User: My target is a DUF3558 domain-containing protein from Micromonospora.

Target sequence: MTGSQRLTRLLAVIAGALCGLTACTGEPDPPRAPTTPAPSASTAASPTWPPPRPTIRTSEEACGGSTFNPRAVRPYNPDGPAYAGAPIHLTALFVMHPYASRELESELPGEWQPQWQPGMYPEQHTQLVACEYFDDEYPSKKVETCTYTTSTGGKKTAELRSARFIYRIFEARTGKQVGRFTLLGRVNSCPAIAYGAAGGVYYQLVLTEELTAKLRPLVMARRPG

Starting minibinder, 63 residues: QRIFFTPEEFEEFLKEAEKEFLERGDFKSAEEIIDRKKAIEDNPDDEEIRRFIEELLKKLGLI

Predicted complex (target, then binder):
Amino acid sequence: MTGSQRLTRLLAVIAGALCGLTACTGEPDPPRAPTTPAPSASTAASPTWPPPRPTIRTSEEACGGSTFNPRAVRPYNPDGPAYAGAPIHLTALFVMHPYASRELESELPGEWQPQWQPGMYPEQHTQLVACEYFDDEYPSKKVETCTYTTSTGGKKTAELRSARFIYRIFEARTGKQVGRFTLLGRVNSCPAIAYGAAGGVYYQLVLTEELTAKLRPLVMARRPG
Amino acid sequence: QRIFFTPEEFEEFLKEAEKEFLERGDFKSAEEIIDRKKAIEDNPDDEEIRRFIEELLKKLGLI
């Protein structure tokens, strides 16, 4: 199948007119500059054999579950750096609800996140854990009816509903909560793509800019120690 | 434009998108399709799939 036929098939799936742009600037995206040093084995003599088990915990443990339970919170990395010293305080974002992907929901600025490397755990340098929870107490209301076209020309609908999200920020080393705020979802358009749950519900997501602004005082603070 | 995808359409889309990224020389995106397809098969999540489709369409310049 040629590239032209492949684009035609992709367009048939989308059922849309192509305006002539194919994201074909001819350059691969430049590699993302490392914004943080990867965890380095620069000092690692193997300490003993066999190696100790990792102490890094799951996102559910670090965030106290999808329904927040303060007694269930565990330190994300008890052997890691304290939330101390000069910025930038490396931060992991975890989503504790089913309405968006836990690992796909939002992107913090790259310089706030450890870069993945083979054989290296980004978690080893994480100082802050930000947990996003869906606020079940918020009186969600319908914002819009979303209408979607199927590949056969039929129609399916869903609702876009308002939402509020709770954020709790923990020191990765101790599990101590160091911040809390709420944000309303402000994405005011239906998703361009629907899948699987046609006729279901989508929630207005938080704008990355607003989340970043709320986190910045914690991430960029100069800390004692 | 707002488009609904079935699971069969999603699988076909991934195959075509991978081929297109390879033809463009975008090997990172093609490799990501392989990696995330495996993760999705292990723990399917409709919202993850929806966002992945949207992300790929944006990279392809189709939305």
């Amino acid at each position: 199948m040629t590239g032209s036929q492949r684009l035609t098939r992709l367009l048939a799936v989308i059922a849309g007119a192509l305006c002539g742009l194919t994201a074909c600037t001819g350059e691969p995206d430049p590699p993302r500059a490392p914004t943080t040093p990867a965890p380095s084995a620069s000092t690692a003599a193997s300490p003993t054999w066999p190696p100790p088990r990792p102490t890094i915990r799951t996102s559910e443990e670090a965030c106290g579950g999808s329904t927040f339970n303060p007694r269930a919170v565990r330190p994300y990395n008890p052997d890691g750096p304290a939330y101390a010293g000069a910025p930038i305080h490396l931060t992991a974002l975890f989503v504790m609800h089913p309405y968006a992907s836990r690992e796909l929901e939002s992107e913090l600025p790259g310089e706030w996140q450890p870069q993945w490397q083979p054989g290296m755990y980004p978690e080893q340098h994480t100082q802050l854990v930000a947990c996003e929870y869906f606020d079940d107490e918020y009186p969600s209301k319908k914002v819009e009816t979303c209408t979607y076209t199927t590949s056969t020309g039929g129609k399916k609908t869903a609702e876009l509903r308002s939402a509020r999200f709770i954020y709790r920020i923990f020191e990765a080393r101790t599990g101590k909560q160091v911040g809390r705020f709420t944000l309303l979802g402000r994405v005011n358009s239906c998703p361009a793509i629907a899948y699987g749950a046609a006729g279901g519900v989508y929630y207005q997501l938080v704008l990355t800019e607003e989340l970043t602004a709320k986190l910045r005082p914690l991430v960029m603070a100069r800390r004692p120690g | 434009q707002r488009i609904f995808f079935t699971p069969e359409e999603f699988e076909e889309f991934l195959k075509e998108a991978e081929k297109e990224f390879l033809e463009r020389g975008d090997f990172k995106s093609a490799e990501e399709i392989i990696d995330r397809k495996k993760a999705i098969e292990d723990n399917p999540d409709d919202e993850e799939i929806r966002r992945f489709i949207e992300e790929l369409l944006k990279k392809l310049g189709l939305i």

Where does the binder sit?

Model: All structures and effects of swaps here are inferred from computer predictions, not measured. The site centres on two target strands, around Thr149 and Ile193 to Tyr195. The binder's strand pairs with both, its third helix covers Ile193 and Tyr195, and its first helix meets the target's N-terminal region. Each design is built on and compared with the template, the best so far.

User: What does I3E/L22N do?

Model: Binder Ile3 rests against target Ile14 and pairs with the Ala192 and Ala194 backbone; binder Leu22 has no stable contact. The design is predicted to boost binding and becomes the template. The binder shifts, and its Glu3 keeps the pairing while adding a salt bridge to target Arg6. That may help, though neither swap is tested alone.

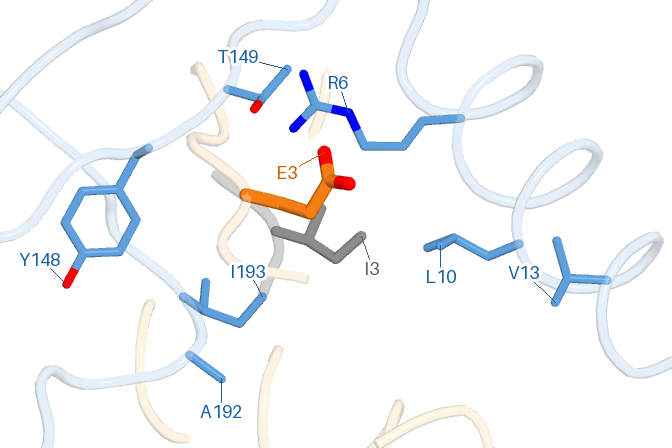
I3E near target Arg6 and Ala192, with the old side chain gray, the new one orange and target residues blue. Throughout, dashed lines are the polar contacts of just the one model drawn; only those that persist from model to model count as bonds in the text.

User: And I49F/E55D?

Model: Binder Ile49 lies against target Tyr195, while binder Glu55 has no steady partner. The predicted effect is strongly negative, so the template stays. No reliable pose emerges; perhaps phenylalanine crowds the tyrosine.

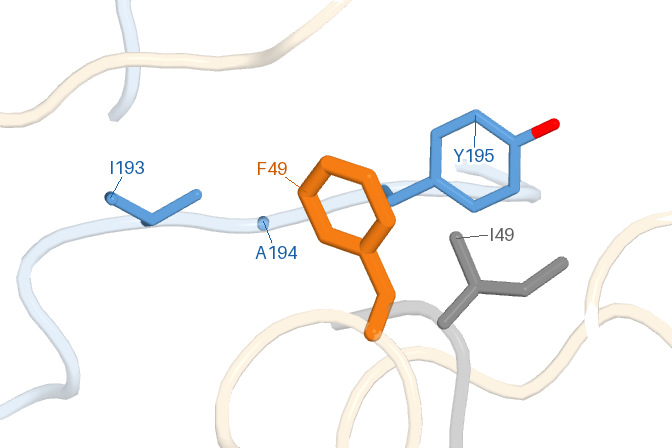
I49F beside target Ile193, Ala194 and Tyr195.

User: How about F5Y/E9D/E11M?

Model: Binder Phe5 contacts target Arg6, Ile193 and Ala194; binder Glu9 meets target Gly3, Arg6 and Ser151; binder Glu11 is outside the interface. This is a better predicted binder, and all three swaps carry forward. Tyr5 retains target Ile193 and Ala194, Asp9 keeps only the Ser151 hydrogen bond, and binder Arg51 now bonds to target Arg102's backbone. The shorter acid may fit better, but the swaps' contributions cannot be separated.

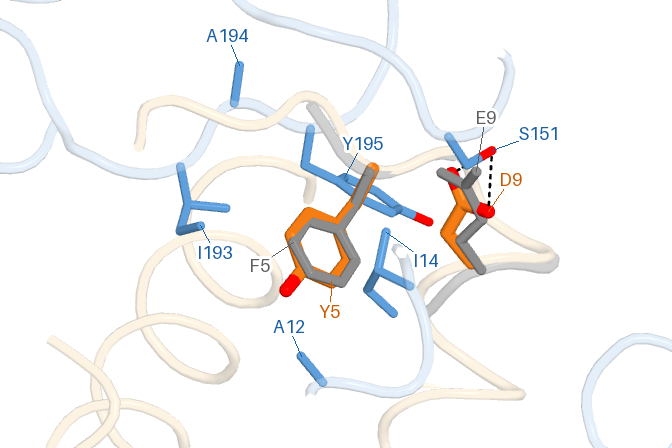
F5Y/E9D near target Ser151 and Ile193, with the old binder laid onto the new pose.

User: What happens with T6I/D9L?

Model: Binder Thr6 grazes target Tyr195, and binder Asp9 hydrogen-bonds to target Ser151. The pair is predicted to weaken binding greatly and is dropped. The binder's placement becomes uncertain, possibly because leucine's side chain cannot bond to the serine.

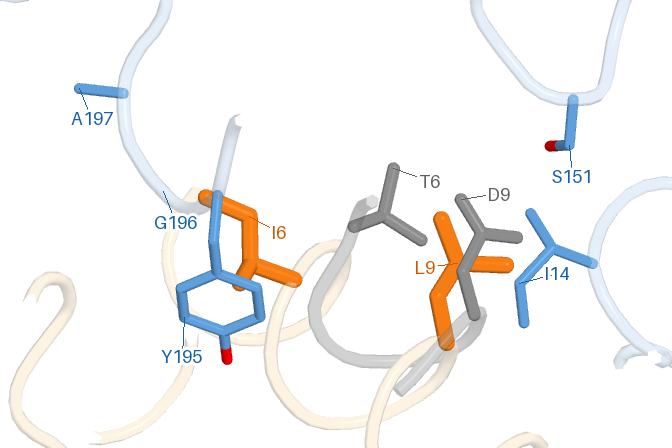
T6I/D9L on the earlier pose, near target Ser151 and Tyr195.

User: And E3D/E41D?

Model: Binder Glu3 now only pairs with the backbone of target Ala192 and Ala194; binder Glu41 makes no lasting contact. Predicted binding is essentially unchanged, and the template stays. Asp3 keeps the Ala194 bond and touches target Arg6, suggesting that either acid serves about equally here.

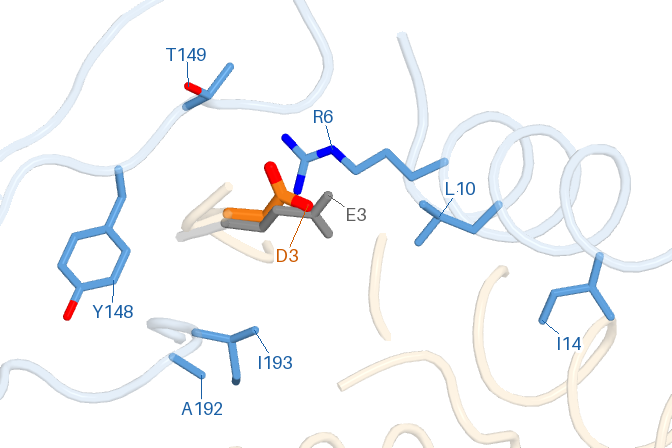
E3D near target Arg6, Ala192 and Ile193.

User: What about P7R/E23L/R50E?

Model: Binder Pro7 sits on target Tyr195, and binder Glu23 lacks a steady partner. Binder Arg50 spans target Pro191, Ile193, Ala194, Tyr195 and Tyr202, bonding to Ile193's backbone. This is a much poorer predicted binder and is set aside. In a shifted pose, Arg7 only brushes Tyr195, while Glu50 bonds to Tyr195 and Tyr202 but loses Pro191 and Ile193. Arginine's long reach at position 50 may be hard to replace.

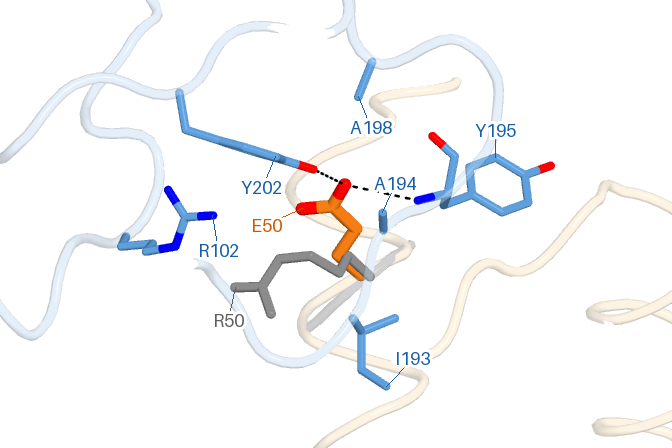
R50E near target Ile193, Tyr195 and Tyr202, with the old binder laid onto the new pose.

User: What does E12N/E16R/E20L do?

Model: None of these first-helix glutamates steadily touches the target in the template. The design is predicted to diminish binding sharply and is not kept. It has no dependable pose, and the contacts do not explain why.

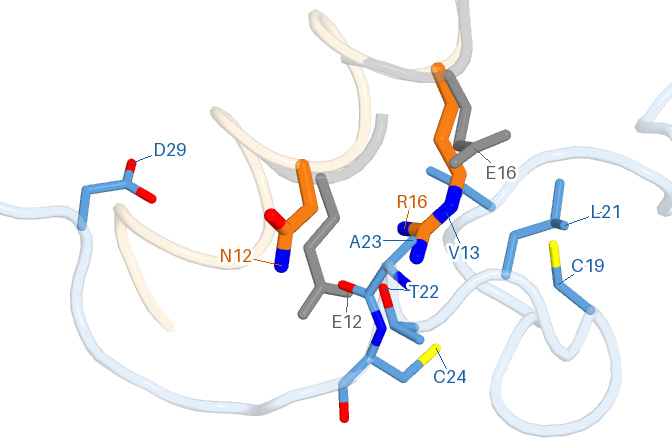
E12N/E16R on the earlier pose, near target Val13, Cys19 and Leu21.

User: And R2Q/E3L/E23M?

Model: Binder Arg2 forms a salt bridge with target Glu144, lies against Tyr148 and Cys190, and pairs with Thr149. In the binder, Glu3 supplies backbone pairing and Glu23 no stable contact. The predicted effect is heavily negative, leaving the template in place. No clear arrangement emerges; neutral glutamine cannot keep the salt bridge, which may loosen the strand.

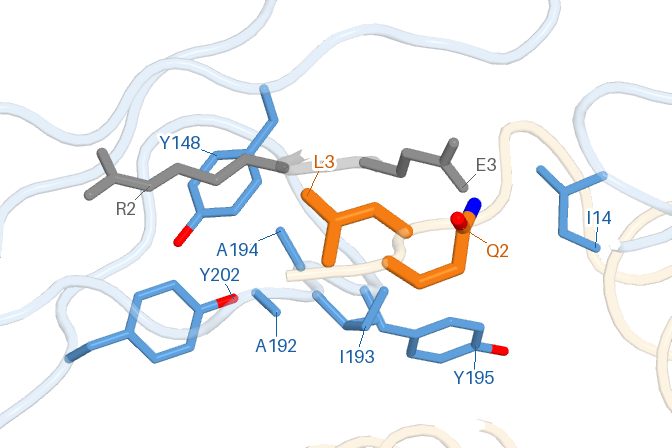
R2Q/E3L on the earlier pose, near target Tyr148, Ala192 and Ala194.

User: How does L57F/I63K fare?

Model: Binder Leu57 leans on target Ile193, and binder Ile63 skims target Ala192. The design is a far poorer predicted binder and is discarded. Both contacts persist, but the pose moves and binder Arg51 loses its bond to target Arg102. The larger ring might force that movement.

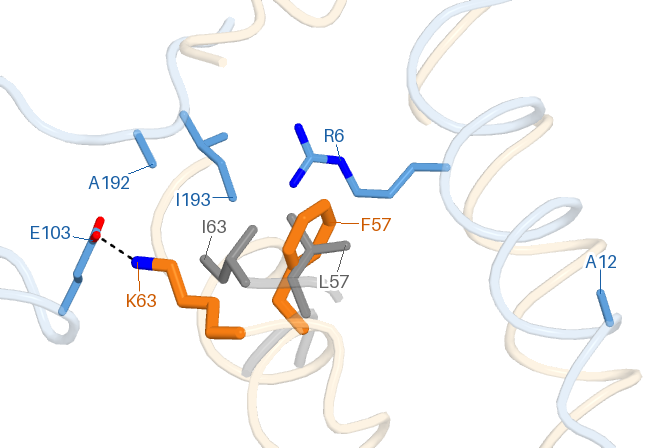
L57F/I63K near target Ala192 and Ile193.

User: What about E3F/R51Y?

Model: Binder Glu3 pairs with target Ala192 and Ala194; binder Arg51 contacts target Ala100, Arg102 and Leu104. These swaps are predicted to strengthen binding, and both enter the template. The pose shifts: Phe3 keeps the pairing and adds target Thr149, Tyr51 lies on target Ser101 and Glu103, and binder Glu48 bonds to Ser101. Either ring's packing could contribute.

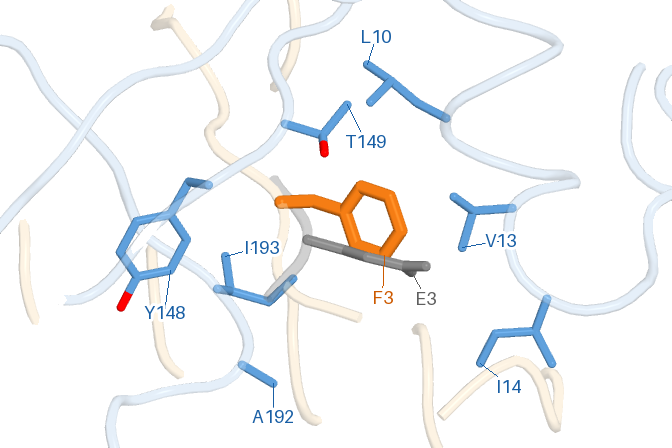
E3F near target Thr149, Ala192 and Ile193.

User: And D9E/M11E?

Model: Binder Asp9 touches target Leu7 and bonds to Ser151; binder Met11 has no steady target partner. Restoring the glutamates is predicted to weaken binding markedly, so the template stands. Glu9 still bonds to Ser151, but the binder shifts, losing contacts from its third helix to target Tyr99, Arg102 and Tyr195. The longer acid may displace it, or position 11 may act indirectly.

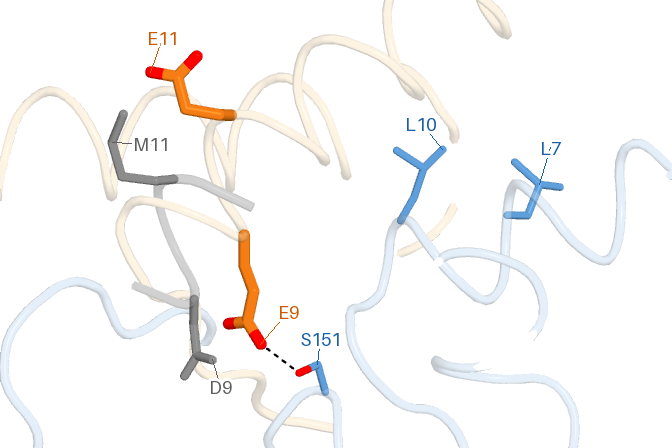
D9E/M11E with target Leu7, Leu10 and Ser151.

User: What happens with E18V/I53R?

Model: Binder Glu18 is off the interface, while binder Ile53 presses on target Ile193. The predicted effect is severely negative, and neither swap is kept. The pose is unresolved; a charged arginine probably suits this hydrophobic patch poorly.

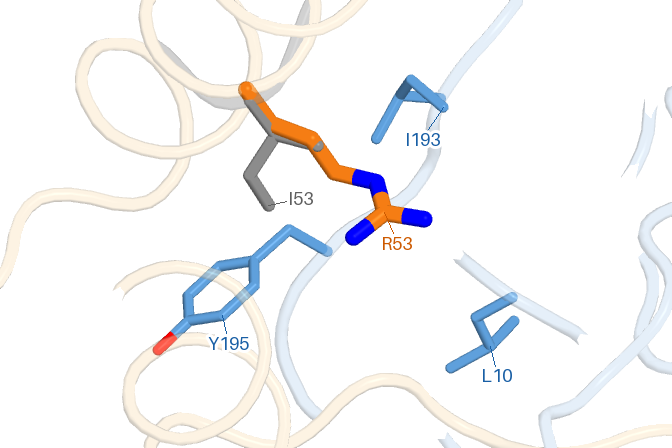
I53R on the earlier pose, near target Ile193 and Tyr195.

User: How about E31L/E47Y?

Model: Binder Glu31 has no lasting contact, and binder Glu47 rests on target Tyr99 and Ala100. This design is predicted to diminish binding greatly and is dropped. It cannot be placed reliably; tyrosine may be too bulky beside that loop.

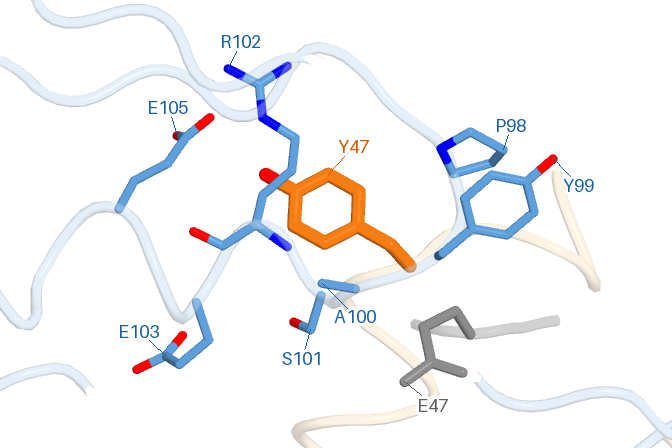
E47Y on the earlier pose, near target Tyr99 and Ala100.

User: And F3I/Y5F?

Model: Binder Phe3 and Tyr5 touch target Thr149 and Ile193 respectively, and both pair through their backbones. This is a poorer predicted binder, so the template stays. Pairing survives, Ile3 meets target Ile14, and Phe5 adds a backbone bond to target Gly196. However, binder Arg2 loses target Ala192, and binder Glu47 loses target Tyr99 and Ala100, which may account for the decline.

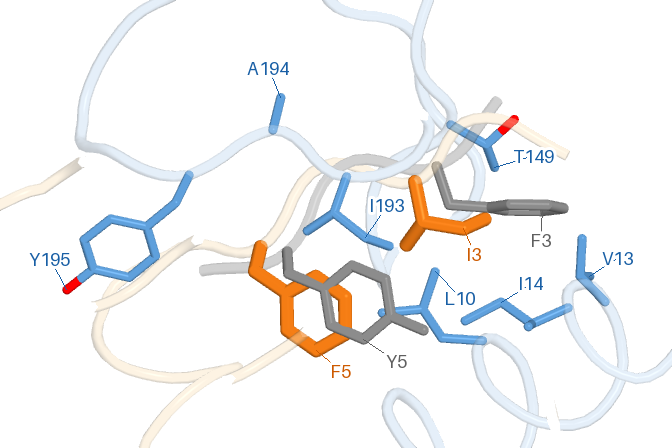
F3I/Y5F near target Ile14, Thr149 and Ile193.

User: What does F3Y/F4N do?

Model: Binder Phe3 contacts target Thr149, Ala192 and Ala194. Binder Phe4 pairs with target Thr149 and nestles among Thr150, Lys156, Ala194, Tyr195 and Gly196. The design is predicted to weaken binding drastically and is not kept. No trustworthy pose remains, plausibly because small, polar asparagine cannot fill the ring's space.

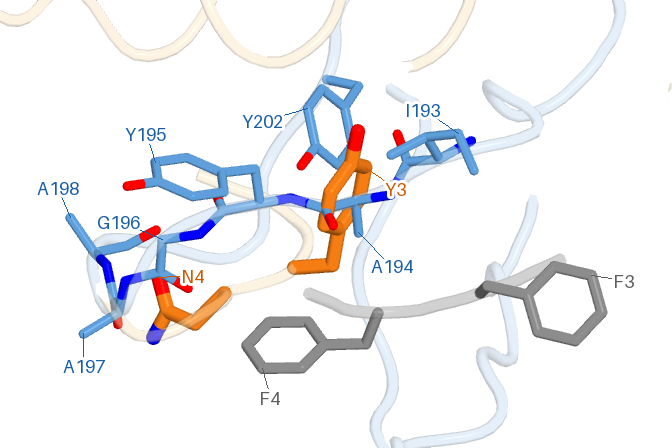
F3Y/F4N on the earlier pose, near target Ala194, Tyr195 and Gly196.

User: Which design is best overall?

Model: The one carrying I3F/F5Y/E9D/E11M/L22N/R51Y, a far better predicted binder than the start, with a confidently modelled interface.

Its sequence: QRFFYTPEDFMEFLKEAEKEFNERGDFKSAEEIIDRKKAIEDNPDDEEIRYFIEELLKKLGLI

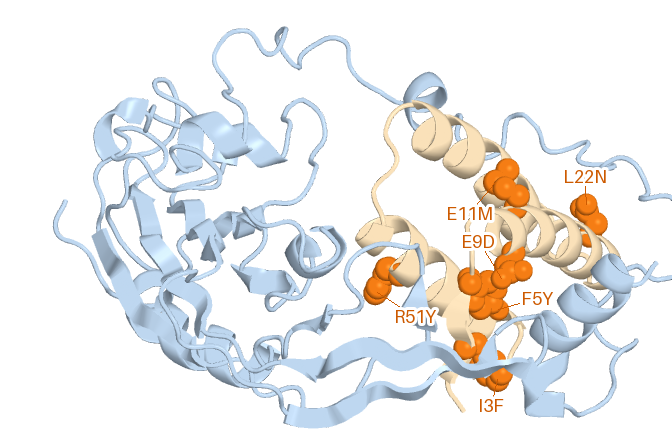
The final complex, target pale blue and binder pale orange, with side chains that differ from the start as orange spheres.

User: What does this target want from a binder?

Model: The predictions favor a strand paired with target Thr149, Ala192 and Ala194, carrying arginine at position 2 for target Glu144 and aromatic rings at 3 to 5. They favor binder Asp9 at target Ser151, alongside binder Met11, and binder Glu47, Glu48 and Tyr51 along target Tyr99 to Glu103. Around target Ile193 and Tyr195, they favor the binder's long Arg50 and aliphatic side chains at 49, 53 and 57.

Because the swaps come in groups, individual warnings are tentative. The predictions disfavor rings at binder positions 47, 49 and 57, charge at 53, a small polar residue at 4, leucine or glutamate at 9, replacing Arg2 or Arg50, and stripping the glutamates at 12, 16 and 20 together.